Researcher: The target is an N-acetylmuramoyl-L-alanine amidase from Flavobacterium, possibly just one domain of it. Its sequence is: MFPISPLFLTNHNRPGRKLSEHKALILHCTAKEREGADALAMRNYYNEKHYIDRQLMYASPHFLVDDTQIIQCLPEDEAGFHVGTAFYNYTPLARKLMGKQKSANNVTIGIEMCVNRDGNFDITLEQTIELTRYLAHKYHIDRTHILRHYDITRNECPKMLLDPMSWNKFLDRIFQTQPISHPAIHTQFKF

The starting minibinder is: MKKFEDYSLEEKKELVKKLYKHVERKVKEDDKSPLAVNAMLGDNEELFTKAMNHFLKILEEEKK

The two are predicted to dock like this:
């Protein structure tokens, strides 16, 4: 696993409030396929103000993963902005996870994969699996609480893991004990 | 026009899905664009409601 390099956000995308609990790990992708949209570029992007239709964007994962490094944008004990929505839009699974909390951001860690065209996504995915396994062990998070953005708010993210077979394969690798030596590990992923 | 807060729960959920697809399209069209709408407004429900009402105006203009 690549070393985790802290480069904490210094703007409005770091809320500064404590994470209530570490109940789940949430998988995301950047959806930014342009060349150069790696972990550092995306971290710097999140450290700027951006607007869609004149509305200020709030977006921050805890971790960005690419094929060369893992960047930590937020302390593991702080909330991020990665699964916020109106309360009524949360899935039943998300509402159960949240308990008394009004946002899934308050109980989750966000892990975001870069998908830049000039990156090797196989390496990014391997490092994401290793990071997710590390965090799952650290916080005693079981397979049922390794989740997608899709599972929380129905946003179609991370796109390459929306297919049930691809998702179950990803989860199997996180909890597998066998070394990676089989050609079947190089299966197709869709972007 | 009907305000977002006055829609039924089921209608609100469908409008939010439309917003997600709209933001996803905008993100793909703009190389500098950020993440999907789910994180767009943080945990501020008032800002989320304002954004949804702005989005409803966009949808109305597209209908003509």
């Amino acid at each position: 696993m690549f070393p985790i390099s802290p480069l904490f956000l210094t703007n409005h995308n770091r809320p500064g409030r404590k994470l209530s609990e570490h109940k789940a790990l949430i998988l995301h992708c950047t959806a930014k396929e342009r060349e150069g949209a790696d972990a550092l570029a995306m971290r710097n992007y999140y450290n700027e103000k951006h607007y869609i239709d004149r509305q200020l964007m709030y977006a921050s994962p805890h971790f960005l993963v690419d094929d060369t490094q893992i960047i930590q944008c937020l302390p593991e004990d702080e909330a991020g902005f990665h699964v916020g929505t109106a309360f009524y839009n949360y899935t039943p699974l998300a509402r159960k996870l949240m308990g008394k909390q009004k946002s899934a951001n308050n109980v989750t860690i966000g892990i975001e994969m870069c998908v830049n065209r000039d990156g090797n996504f196989d390496i990014t995915l391997e490092q994401t699996i290793e990071l997710t396994r590390y965090l799952a062990h650290k916080y005693h998070i079981d397979r049922t609480h390794i989740l997608r953005h899709y599972d929380i708010t129905r946003n179609e993210c991370p796109k390459m893991l929306l297919d049930p077979m691809s998702w179950n394969k990803f989860l199997d690798r996180i909890f597998q004990t066998q070394p990676i030596s089989h050609p079947a590990i190089h299966t197709q992923f869709k972007f | 026009m009907k305000k977002f807060e006055d829609y039924s729960l089921e209608e609100k959920k469908e409008l939010v899905k439309k917003l997600y697809k709209h933001v996803e399209r905008k993100v793909k069209e703009d190389d500098k664009s950020p993440l999907a709408v789910n994180a767009m407004l943080g945990d501020n429900e008032e800002l989320f409601t304002k954004a949804m009402n702005h989005f409803l105006k966009i949808l109305e203009e597209e209908k003509k």

What is the site like?

Modeller: It is mostly loops, bordered by helical residues such as Y45, Y46 and Y88, with H28 and E112 on strands. The binder faces it with two helices joined by a long loop. Every structure and binding effect here is computed, a plausible guess rather than a measurement. Mutations are always in the binder, and the partners they touch are the target's.

Researcher: What does K26F/D31R/D43S do to the starting design?

Modeller: K26 grazes D53, D31 contacts the target's K32 and R34, and D43 has a salt bridge to R17 and hydrogen bonds to S103 and N105. The mutant is predicted to impair binding and has no reliable placement. Losing the D43 network or bringing arginine near two positive residues could each be responsible.

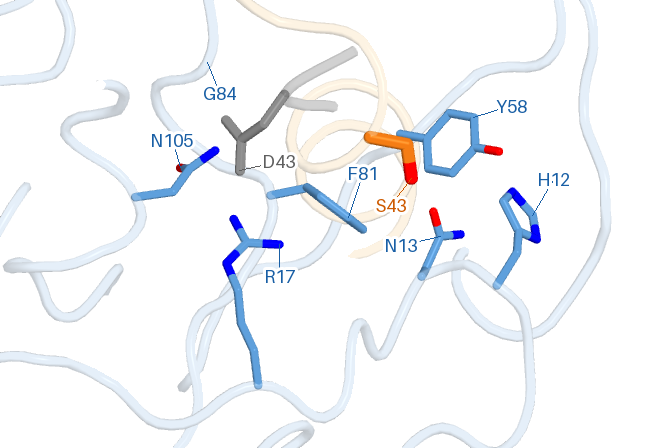
D43S overlaid on the earlier pose near target R17, F81 and N105, with the old side chain gray, the new one orange and target residues blue. Throughout, dashed lines are the polar contacts of just the one model drawn; a bond that most other predictions lack is treated as absent in the text.

Researcher: And L9V/K13R/D31E?

Modeller: L9 rests on Y88, K13 brushes Y88 and N89, and D31 meets the target's K32 and R34. Predicted binding is about unchanged, so the start remains the incumbent. E31 gains a salt bridge to R34 and R13 bonds to the Y88 backbone, but R13 nears positive R95 and V9 largely leaves Y88. These may cancel.

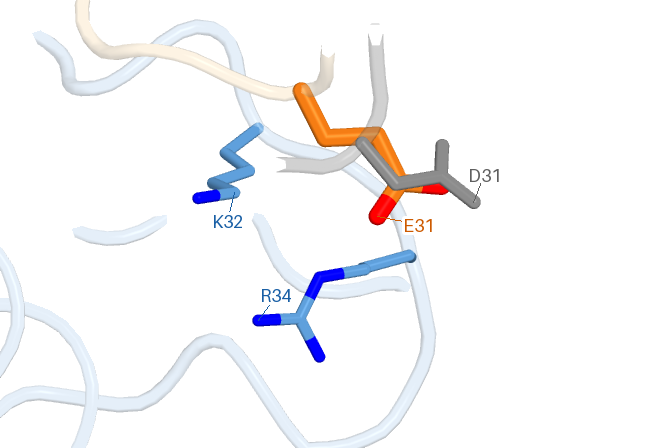
D31E beside target K32 and R34.

Researcher: What about A39L?

Modeller: A39 shares a backbone hydrogen bond with Y58. Leucine makes no appreciable difference to predicted binding and is not kept. It gives up that bond and only skims T85, so its bulk seems to find little use.

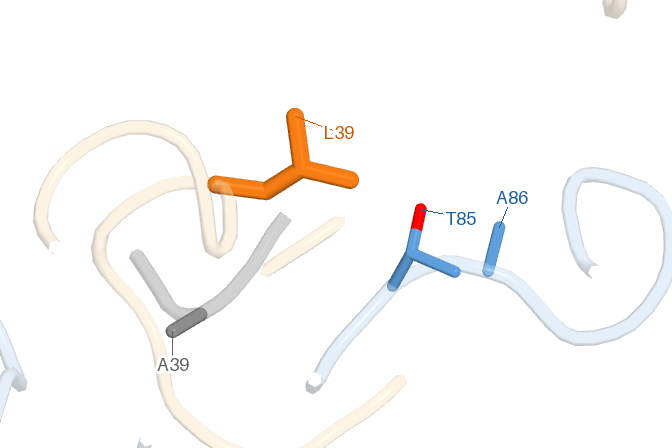
A39L near target T85 and A86, with the old binder overlaid on the new pose.

Researcher: How does E24D/A36P/F48Q fare?

Modeller: E24 sits near the like-charged E156, A36 grazes M57, and F48 lies against A86. The prediction stays level, and the incumbent stands. D24 leaves the target and P36 meets Y46 and A59, perhaps offsetting Q48's fainter contact.

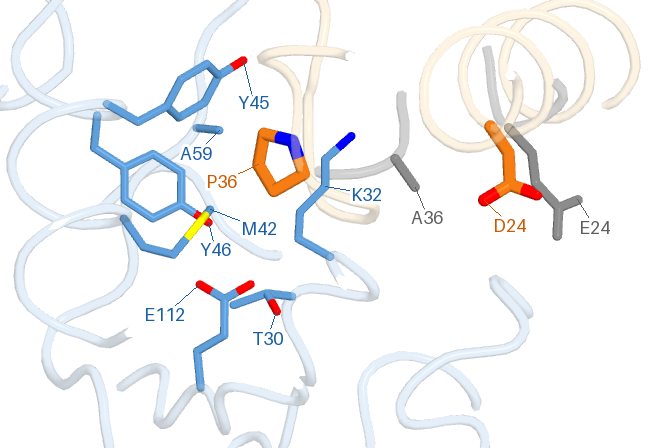
A36P and E24D overlaid on the new pose, with target Y45, Y46 and A59.

Researcher: What happens with L41Q?

Modeller: L41 has only glancing contact with Q55, L56 and Y58. This mutation is predicted to improve binding and gives a new incumbent. Q41 merely brushes Y58, while the binder's Y20, K32 and L35 pick up N89, I52 and S60. A polar residue may suit this poorly buried position and let the loop resettle.

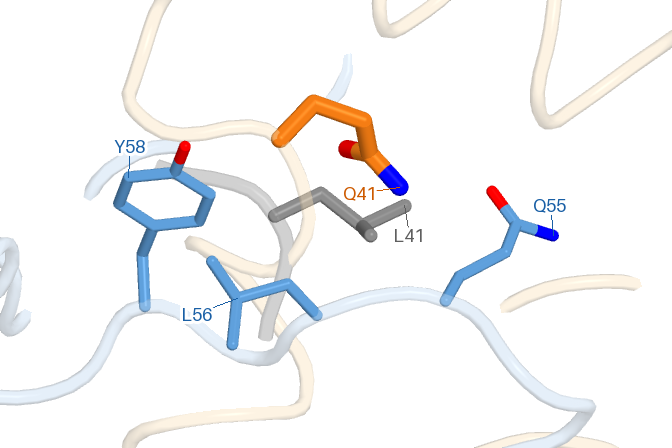
L41Q near target Q55, L56 and Y58.

Researcher: And A51E on that incumbent?

Modeller: A51, in the second helix, just reaches Q55. Glutamate is predicted to impair binding and is dropped. It presses closer to Q55, but the binder's N38 loses its bonds to T85 and T153. The longer side chain may nudge the binder out of register.

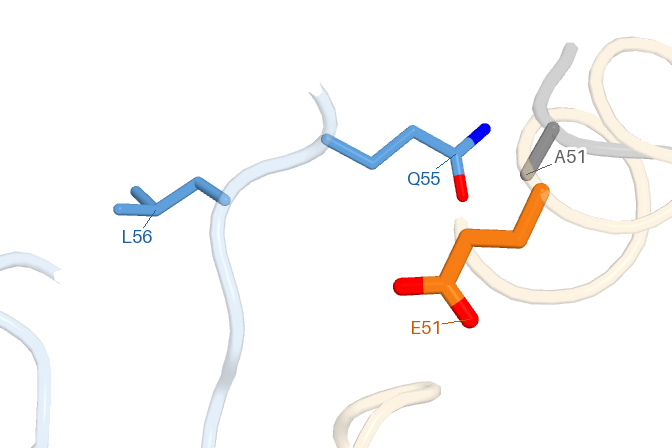
A51E beside target Q55 and L56.

Researcher: What about K26E/L47I/H54K?

Modeller: K26 leans on I52, L47 grazes Y58, and H54 bonds to the D53 backbone and touches Q55. Together they are predicted to impair binding severely, leaving no dependable pose. An acid near D53 or the loss of the histidine's bond might be the cause, but neither is isolated.

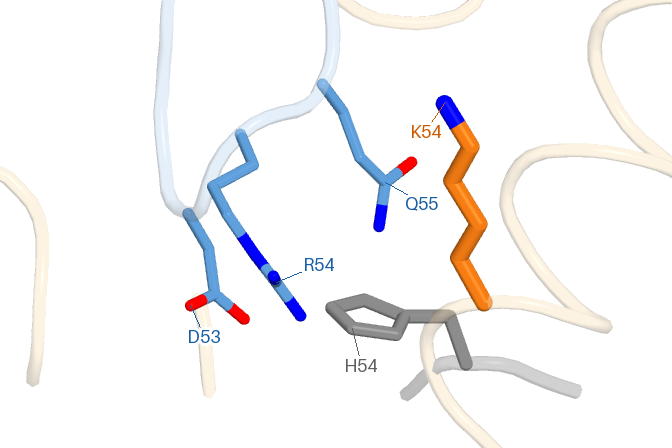
H54K with target D53, R54 and Q55.

Researcher: How about N38Y/A39S/E45N?

Modeller: N38 hydrogen-bonds to T85, H149, T153 and N155, A39 now rests on F81, and E45 on F87. The mutant is predicted to impair binding and is set aside. Y38 and N45 make no lasting contact, and S39 only faint ones. Tyrosine probably cannot fit the polar niche that asparagine fills, though the other mutations may contribute.

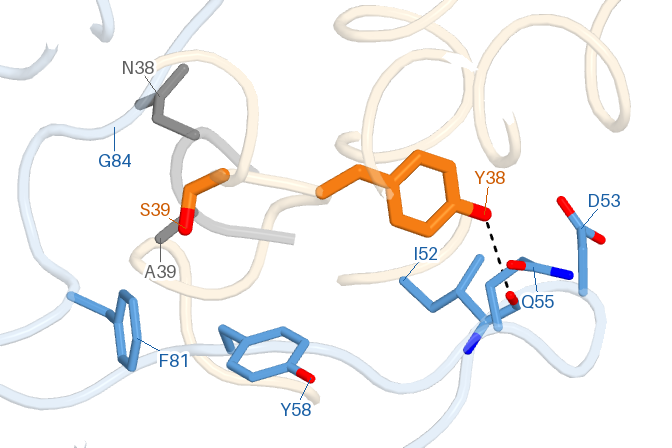
N38Y and A39S overlaid on the new pose, with target Y58, F81 and G84.

Researcher: And V37S/F48L/H54A?

Modeller: V37 skims N155, F48 lies against A86 and Y88, and H54 holds D53 and Q55. Here the predicted impairment is large, and no convincing pose emerges. Both mutants that replace H54 fare badly, which hints that it matters, but each carries other mutations.

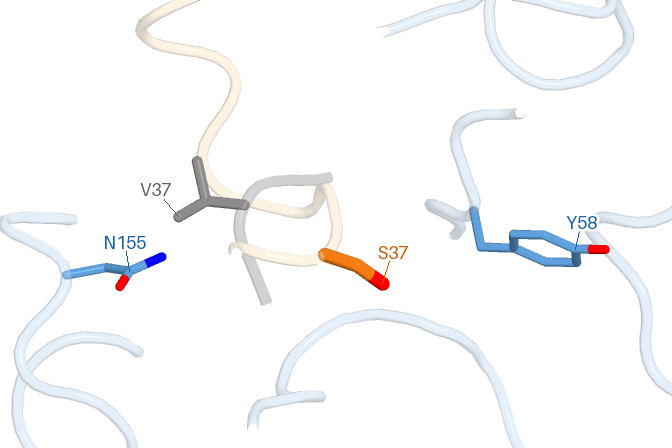
V37S near target Y58 and N155.

Researcher: What does V16A/A36F/K50E do?

Modeller: V16 touches Y88 and N89, A36 touches M57, and K50 has no stable partner. The combination is predicted to improve binding and becomes the incumbent. F36 nestles among Y45, H50, M57, Y58 and A59, while A16 keeps Y88 and E50 brushes Q55. Filling that aromatic pocket is the likeliest reason, though F36 is not tested alone.

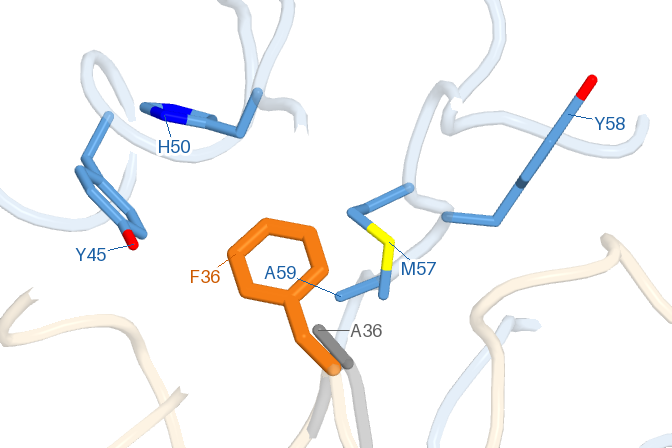
A36F among target Y45, H50, M57, Y58 and A59.

Researcher: What about Y20R/E24R/L35P?

Modeller: Y20 bonds to T85 and the A86 backbone, E24 grazes N155 and E156, and L35 is enclosed by H28, Y46, S60, P61, H82 and E112. This is predicted to impair binding greatly and is discarded. The pose shifts, with P35 touching only the target's K32, R20 only N89, and R24 skimming N155. Emptying the leucine's pocket plausibly costs much of that.

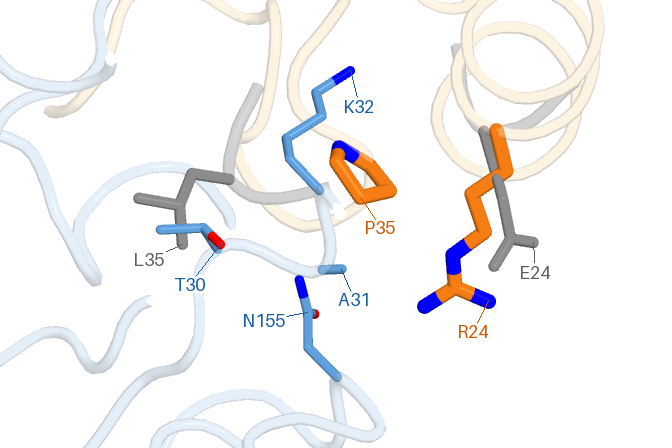
L35P and E24R overlaid on the new pose, with target T30, A31, K32 and N155.

Researcher: And Y20Q/P34D/F48Y?

Modeller: Y20 holds T85, A86 and N89, P34 sits against T30, A31 and C157, and F48 against A86 and Y88. Binding is predicted to improve, so these mutations carry forward. Q20 bonds to N89 and the T153 backbone, D34 pairs backbones with T30, and Y48 meets F87 and Y88. The new bonds may help, but the credit cannot be divided.

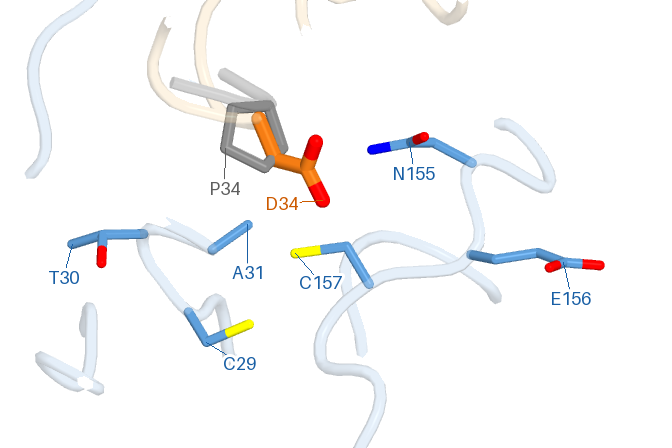
P34D near target T30, A31 and C157.

Researcher: What if D34P restores the proline?

Modeller: D34 has the T30 backbone bond and touches A31. Predicted binding hardly moves, and the incumbent keeps aspartate. P34 rests on T30, A31 and C157 and bonds through its backbone to N155. Either residue seems to serve, so the previous gain probably owes more to positions 20 or 48.

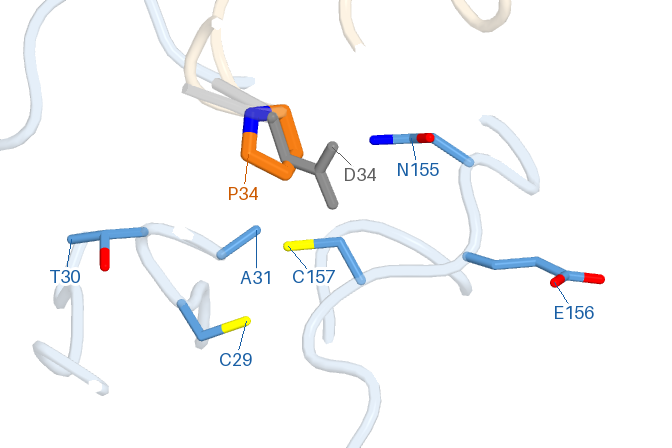
D34P beside target T30, A31, N155 and C157.

Researcher: And Q20Y by itself?

Modeller: Q20 links N89 with the T153 backbone. Tyrosine is predicted to impair binding sharply and is not adopted. It bonds only to T85, and the binder's A16, N38 and E45 lose contacts with N89, T85 and F87. In this setting the ring appears to unsettle its neighbours.

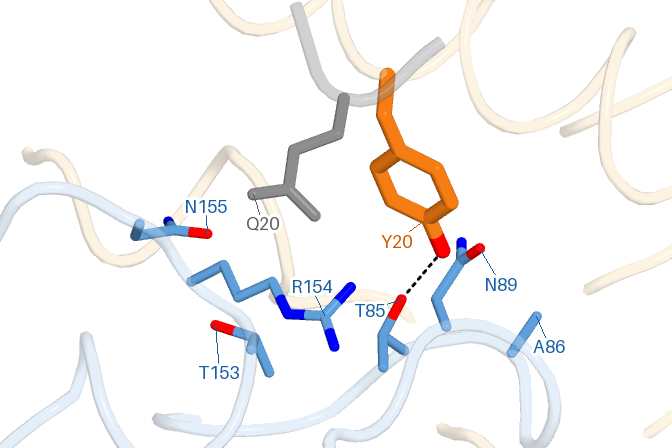
Q20Y among target T85, N89, T153 and N155.

Researcher: How does E45I do?

Modeller: The binder's E45 lies against F87. A large impairment of binding is predicted, so glutamate stays. I45 has no lasting partner, and Q20 loses both its bonds. Like asparagine earlier, isoleucine misses F87, so reach may matter more than hydrophobicity.

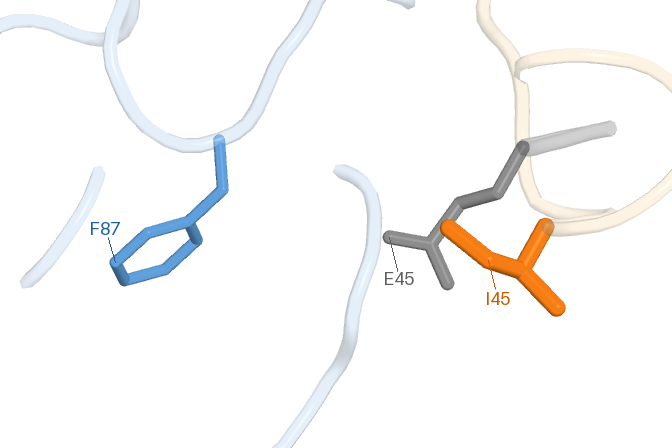
E45I near target F87.

Researcher: What about Q20Y/D34P/A39D?

Modeller: Q20 bonds to N89 and T153, D34 to T30, and A39 touches A59 and F81. This mutant is predicted to improve binding and takes over as incumbent. D39 hydrogen-bonds along G84, T85 and A86, Y20 bonds to T153 and N155, and P34 rests on A31 and C157. Since Q20Y alone hurts the prediction and D34P is neutral, A39D probably makes the difference, perhaps by seating the loop so that tyrosine fits. It is never tested alone.

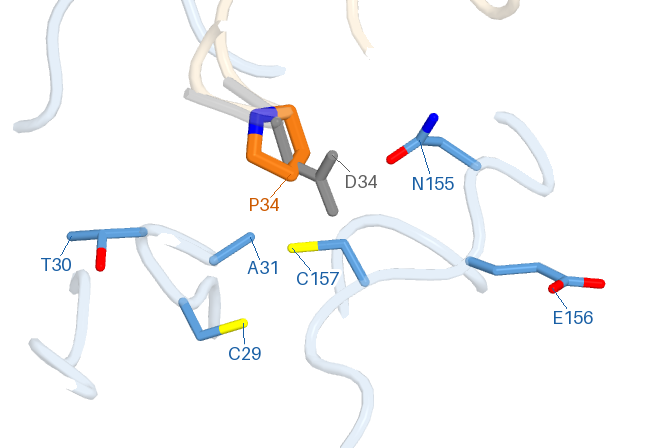
D34P with target T30, A31, N155 and C157.

Researcher: Which design is best overall?

Modeller: That last mutant, which has a confidently modelled interface and is predicted to bind far better than the start. Its net mutations are V16A/A36F/A39D/L41Q/F48Y/K50E, and its sequence is: MKKFEDYSLEEKKELAKKLYKHVERKVKEDDKSPLFVNDMQGDNEELYTEAMNHFLKILEEEKK

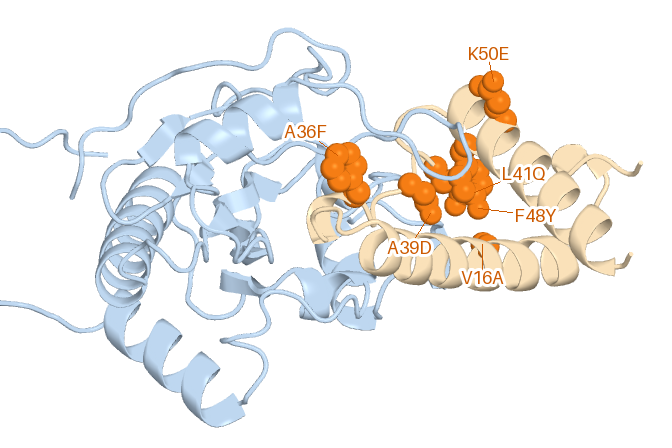
The final complex, with the target pale blue, the binder pale orange and side chains that differ from the start as orange spheres.

Researcher: So what does this target want from a binder?

Modeller: The predictions favor a loop with both hydrophobic and polar anchors. Leucine at binder position 35 fills the pocket around target H28, Y46 and H82, and an aromatic at 36 fits beside Y45, H50 and M57. Compact polar residues follow: asparagine at 38 and aspartate at 39 bond along the target backbone from H82 to A86, and aspartate at 43 pairs with R17. Glutamine is preferred to leucine at 41, while 34 accepts proline or aspartate.

On the binder's helices, they favor keeping K26 and H54 by the target's D53, and glutamate at 45. Position 20 needs a hydrogen-bonding side chain, with glutamine or tyrosine preferred depending on its neighbours.

They disfavor glutamate at 51 and isoleucine at 45. Proline at 35, a bulky ring at 38 and replacements of D43 or H54 also look risky, though those appear only in combined mutants. Gaining a local contact is a poor trade if it displaces the loop's anchors.